The site on this target, a MerR-family transcriptional regulator from Deinococcus, offered a binder little to grip. Its largely helical surface mixed alanine and glycine with a few larger hydrophobic side chains and several charged ones, so a nanobody had to cover shallow nonpolar ground while accommodating the charges around it. Nothing here was measured: the structures were computed, and every judgment of binding was inferred from them.

Target sequence: MSAPIPLSIQEAAARLGVSPHTLRYYDREGLLDVPRASGGERRYSERELTLLRFLLHLRGTGMGMAGLRAYMALVREGEHTAPERRALLVAHEREVEARLLELQADLGAIRAKIARYDAHLGCDGAPARPVLDGPVLAAQRAAPPEVNA

Starting nanobody: DVQLVESGGGLVQPGGSLRLSCAASGRPIIVLSIGWFRQAPGKAREFVVAIDVLGKTVDAVSLEGRFTISRDNAKNTVYLQINSLRPEDTAVYYCASGNAVVITPGAFISGLAYWGQGTLVTVSS

The predicted pose of the binder on its target:
Amino acid sequence: MSAPIPLSIQEAAARLGVSPHTLRYYDREGLLDVPRASGGERRYSERELTLLRFLLHLRGTGMGMAGLRAYMALVREGEHTAPERRALLVAHEREVEARLLELQADLGAIRAKIARYDAHLGCDGAPARPVLDGPVLAAQRAAPPEVNA
Amino acid sequence: DVQLVESGGGLVQPGGSLRLSCAASGRPIIVLSIGWFRQAPGKAREFVVAIDVLGKTVDAVSLEGRFTISRDNAKNTVYLQINSLRPEDTAVYYCASGNAVVITPGAFISGLAYWGQGTLVTVSS
């Protein structure tokens, strides 16, 4: 099993699947106030690991540092900011959904091109390639936000 | 509660540039949506530009991109950069913060709760 909690920065990085440089960067940027032992070294408890896993999901889905800072600043302010945190995550969800639809459309274009090459080349004996059957893009992009009331 | 104080207004020549400041206190600006408005003499207050907590910006199309908003988190201050100044830009400029942390169509203006006192910009003809 893994090292006991609280973890060192090296152990936390390994547990989260990132480099220690990533965790030092998050600390320097003020994203998470990681407690320190008497010797000054960072100690990562389950709370810090849970928050970091979530921040890594947000980053991996395209949230910029401004959003990560805002989310954690709201967490630090206390439980009363839950509605603000929810609103931030709902906005991010919409951005991720829009990107998924765009990616699906791009994948469709790529598949169409492949099909044209298959027909052109006469793919006798070529093994079937696996393809993912995803939803076809059905929605239009949302209109730009209104800037005047 | 949030307090906003504008500064940096003054007299400028047409074609010049000016940077206004909006110093915030009470909450970090990283959790605030902040916008700039202006009111020319005898006119209604109008929206200029805003920035939300995700760093997204929205500006009034009629201003042709001459107005740029930015943040300095260390100083807890939002800036308005005004370029290619015209006499019609003469106005009192206000910063304002809404209750919503994310700008969506229509939501920012209706949720405004905190206003600065304003700073006067005069563009000489």

Residues were numbered sequentially along each chain, with no antibody numbering scheme. Each design was made from the best one so far, the incumbent, and compared with it.

The first design carried Val53Ser in the binder's CDR2, where valine had rested against the target's Ala70 and Leu88. It was a poorer predicted binder than the starting nanobody and was dropped. No reliable pose emerged, but a small hydroxyl side chain probably covered these nonpolar residues less well than valine's methyl groups.

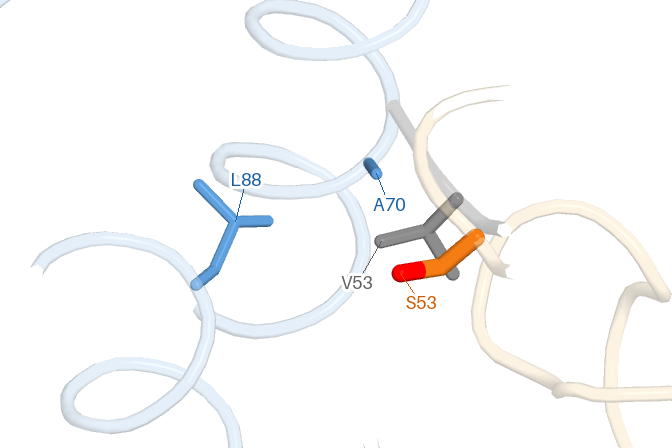
Val53Ser beside the target's Ala70 and Leu88, with the old side chain in gray, the new one in orange and target residues in blue. In every panel, a dashed line is a polar contact in that particular model; a bond that most other predictions lack is treated as absent in the text.

Ile30Val, Leu54Val and Ile109Pro came together. Ile30 in CDR1 had lain against the target's Arg69 and Ala73, Leu54 in CDR2 had touched its Leu88, and Ile109 in CDR3 had made no consistent contact. The design was a comparable predicted binder, so the incumbent stayed. Val30 met Arg69 and Ala70, Val54 only grazed Ala66 and Gly67, and Pro109 remained clear of the target. Leu54's contact with Leu88 may therefore have been worth little.

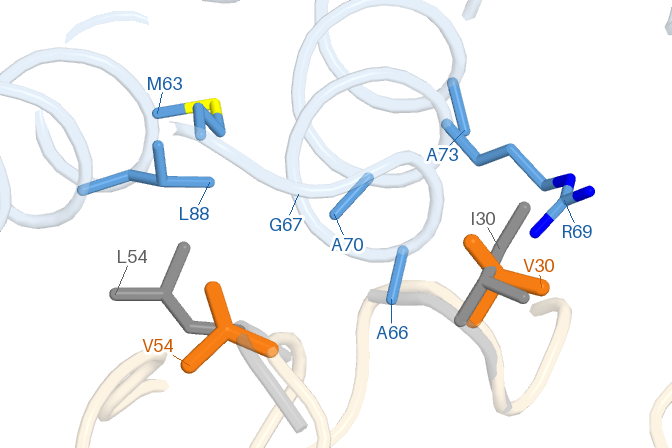
Ile30Val and Leu54Val with the target's Ala66, Gly67, Arg69, Ala70, Ala73 and Leu88.

The next design combined Arg27Thr, Leu54Asp and Asp59Val. Arg27 in CDR1 had formed salt bridges with the target's Glu77 and Glu84, Leu54 had touched Leu88, and Asp59 in CDR2 had no regular partner. The result was a far poorer predicted binder that could not be placed with confidence. Losing the salt bridges and putting a carboxylate near leucine were both plausible costs, though they could not be separated.

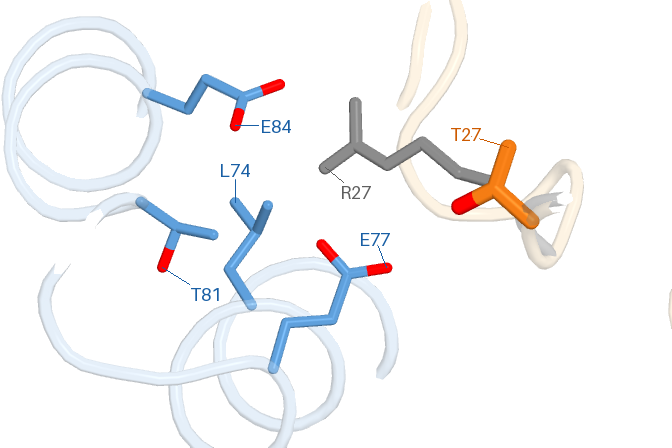
Arg27Thr, laid onto the earlier design's pose, near the target's Leu74, Glu77, Thr81 and Glu84.

Leu54Thr, on its own, replaced the binder's leucine that leaned on the target's Leu88. This was neither a better nor a poorer predicted binder, and the incumbent was retained. Thr54 brushed Ala66 and Gly67, while the binder's Ile30 lost its contact with Arg69. Here a small, uncharged side chain apparently served about as well as leucine.

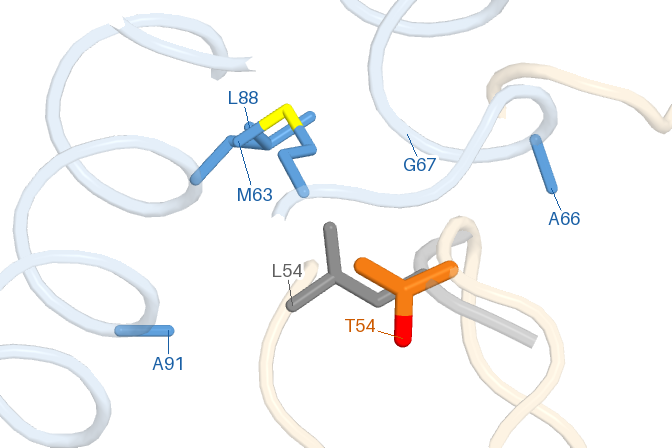
Leu54Thr among the target's Met63, Ala66, Gly67, Leu88 and Ala91.

In CDR3, Val101Thr altered a residue that had sat against the target's Glu84. The edit gave a poorer predicted binder, with an uncertain pose, and was discarded. Threonine is nearly valine's shape, so the likely cost was the exchange of a methyl for a hydroxyl, which would be unfavorable to bury without a hydrogen-bond partner.

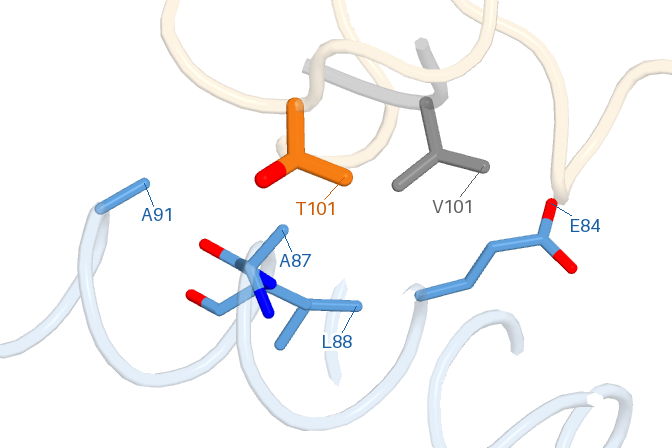
Val101Thr beside the target's Glu84, Ala87, Leu88 and Ala91.

Arg27Lys was then tried with Pro105Lys and Gly106Asn. Arg27 had paired with the target's Glu77 and Glu84, whereas the two CDR3 residues had no lasting contact. A far poorer predicted binder resulted, and its placement was unresolved. Lysine kept the charge but may have bridged two carboxylates less well than arginine's broad guanidinium group. Replacing a proline and a glycine could equally have reshaped CDR3.

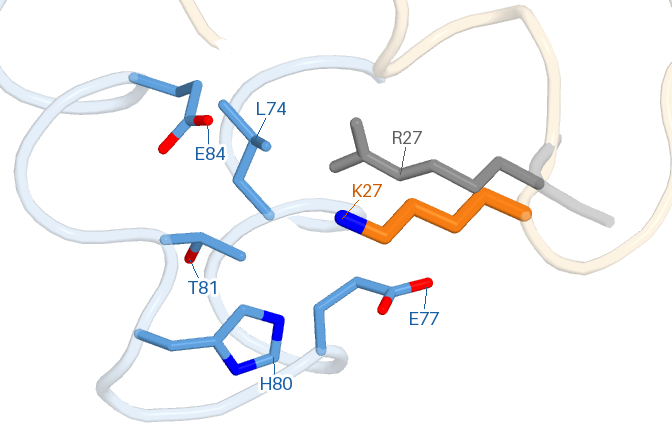
Arg27Lys near the target's Leu74, Glu77, His80, Thr81 and Glu84.

Another design brought together Leu32Ala in CDR1, Leu54Phe and Pro105Val. Of the old residues, only Leu54 had consistently touched the target, at Leu88. Against the incumbent, this was a poorer predicted binder. With three edits and no dependable pose, the cause could not be assigned to any one of them.

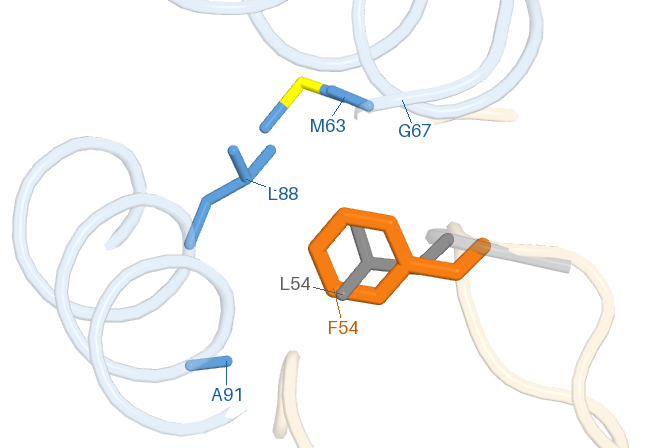
Leu54Phe with the target's Met63, Gly67, Leu88 and Ala91.

Val53Trp, Gly55Ile and Pro105Ile followed. Val53 had contacted the target's Ala70 and Leu88, while Gly55 in CDR2 and Pro105 had no regular contacts. The combination was a much poorer predicted binder and yielded no trustworthy pose. Tryptophan may have been too large for valine's space, although either accompanying edit could have disturbed its loop.

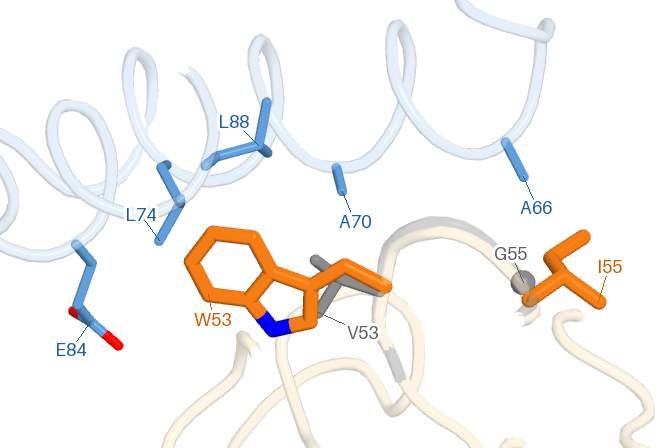
Val53Trp and Gly55Ile near the target's Ala66, Ala70, Leu74, Glu84 and Leu88.

Ile109Thr changed a CDR3 residue that had made no persistent contact with the target. It left the nanobody an essentially equivalent predicted binder and was not kept. Threonine found no steady partner either, consistent with a position that contributed little to the interface.

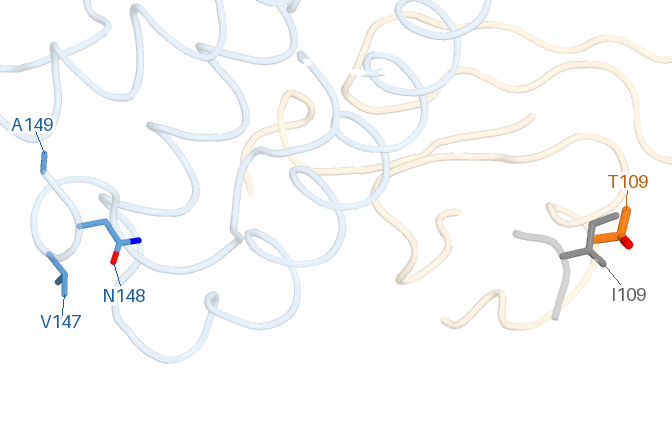
Ile109Thr with the target's Val147, Asn148 and Ala149.

Gly55Glu added a side chain in CDR2 where glycine had not reliably touched the target. The design was a better predicted binder and became the incumbent. Glu55 settled against the target's Ala66, and the binder's Leu54 moved off Leu88. The added packing or a shift in the loop may have helped, but no new salt bridge appeared to explain the gain.

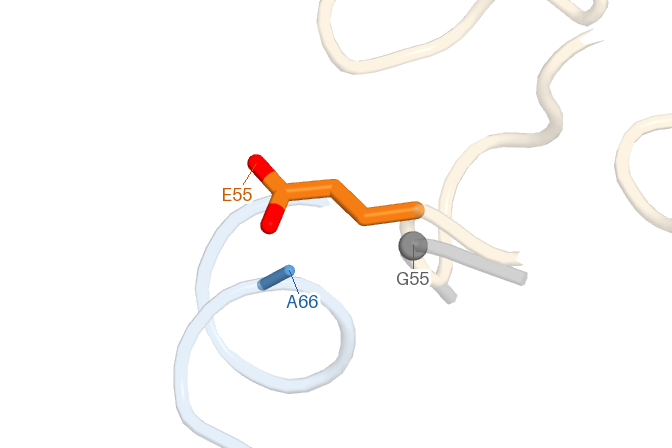
Gly55Glu beside the target's Ala66.

Glu55Arg reversed the charge of the binder residue now resting on the target's Ala66. This made a far poorer predicted binder, without a credible pose, so Glu55 stayed. Both side chains have nonpolar stems that could lie on alanine, which suggested that charge or length mattered. Repulsion from the target's Arg69, a helical turn away, was one possibility.

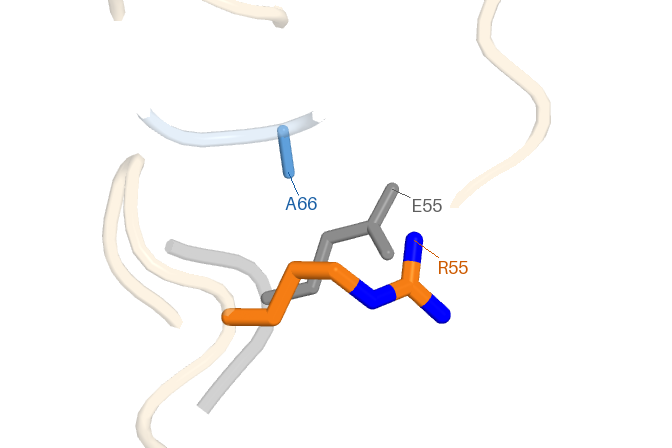
Glu55Arg beside the target's Ala66.

Pro28Thr and Leu54Phe were made as a pair. Pro28 in CDR1 had skimmed the target's Glu77, and Leu54 by now only brushed Ala66 and Gly67. The pair produced a better predicted binder, which took over as incumbent. Thr28 lightly touched Ala73 and Glu77, while Phe54 spread across Met63, Gly67, Leu88 and Ala91. The ring plausibly filled the room left by glycine and alanine between larger hydrophobic residues, though Thr28 may have contributed. Phe54 had earlier appeared in a poorer design, with different companion edits and without Glu55, so its setting probably mattered.

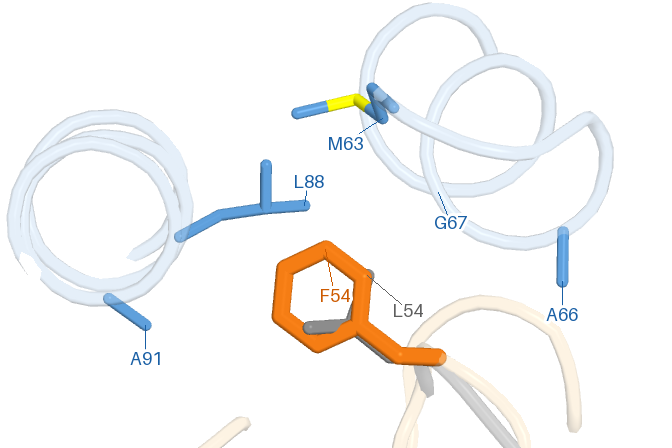
Leu54Phe among the target's Met63, Ala66, Gly67, Leu88 and Ala91.

The CDR3 edits Ala100Pro, Ile103Pro and Leu112Val came next. Ala100 had made slight contact with the target's Glu84, and the other two had no steady partners. This design was a better predicted binder, and all three edits were carried forward. Pro100 pressed against Glu84 and Leu88, and the binder's Val53 regained contact with Leu88. Pro103 and Val112 stayed off the target. Added packing and a stiffer loop were reasonable explanations, but no edit was tested alone.

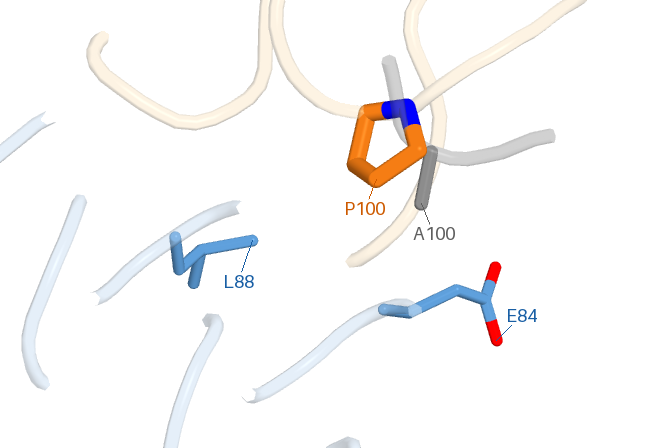
Ala100Pro beside the target's Glu84 and Leu88.

Phe54Val removed the binder's ring from the target's Met63, Gly67, Leu88 and Ala91. The smaller residue made for a poorer predicted binder, and the incumbent stood. Val54 only grazed Ala66, Gly67 and Leu88, and both Val53 and Pro100 lost their contact with Leu88. Valine had been tolerated in place of leucine earlier, but apparently could not match phenylalanine, which seemed also to help seat other binder residues.

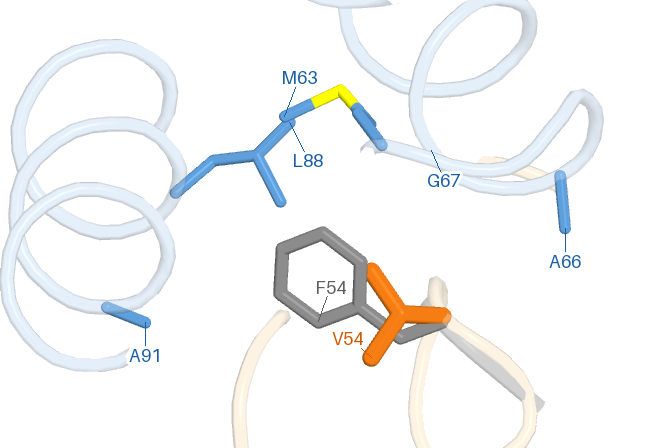
Phe54Val with the target's Met63, Ala66, Gly67, Leu88 and Ala91.

Arg27Lys, Val31Ile and Val53Leu were applied together. Arg27 had bridged the target's Glu77 and Glu84, Val31 in CDR1 had lain on Ala73 and Leu74, and Val53 had touched Ala70 and Leu88. Conservative as each edit was, the design was a far poorer predicted binder and was set aside. Its pose was indeterminate. Weaker salt bridges or crowding by the larger side chains could have been responsible.

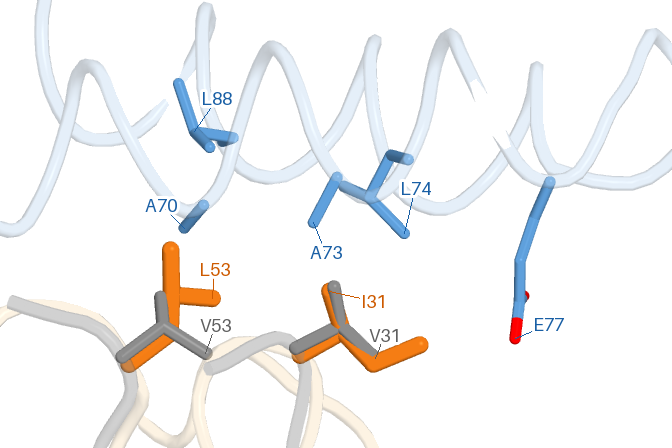
Val31Ile and Val53Leu near the target's Ala70, Ala73, Leu74, Glu77 and Leu88.

The best design overall carried Pro28Thr, Leu54Phe, Gly55Glu, Ala100Pro, Ile103Pro and Leu112Val. It was a far better predicted binder than the starting nanobody, with a confidently modelled interface.

Final nanobody: DVQLVESGGGLVQPGGSLRLSCAASGRTIIVLSIGWFRQAPGKAREFVVAIDVFEKTVDAVSLEGRFTISRDNAKNTVYLQINSLRPEDTAVYYCASGNPVVPTPGAFISGVAYWGQGTLVTVSS

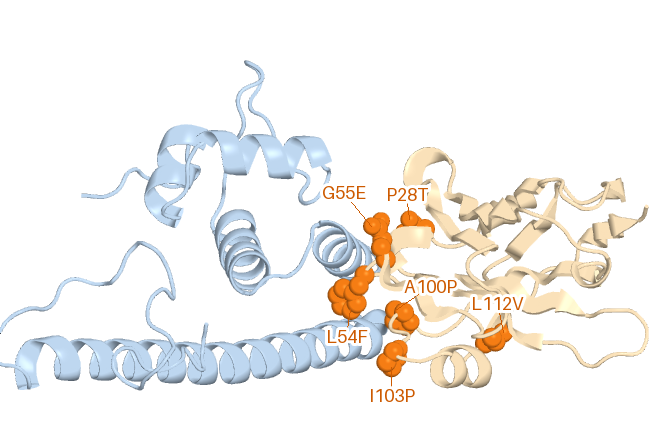
The whole final complex, with the target in pale blue, the binder in pale orange and side chains differing from the start as orange spheres.

The predictions favored a close-fitting nonpolar cluster around the target's Leu88. It comprised the binder's Phe54, whose ring also covered Met63, Gly67 and Ala91, the compact Val53 reaching Ala70, Pro100 reaching Glu84, and Val101, which now lay on Leu88 and Ala91. In CDR1, the aliphatic Ile30 covered the target's Arg69 and Ala70, and Val31 covered Ala73 and Leu74. The favored charged residues were Glu55 against the target's Ala66 and Arg27 between its Glu77 and Glu84.

Single edits argued against serine at binder position 53, threonine at 101, arginine at 55, and trading Phe54 for valine. Replacing Arg27 or Pro105, or enlarging Val31 or Val53, also accompanied poorer predicted binding, but only in combinations, so those cautions were less certain.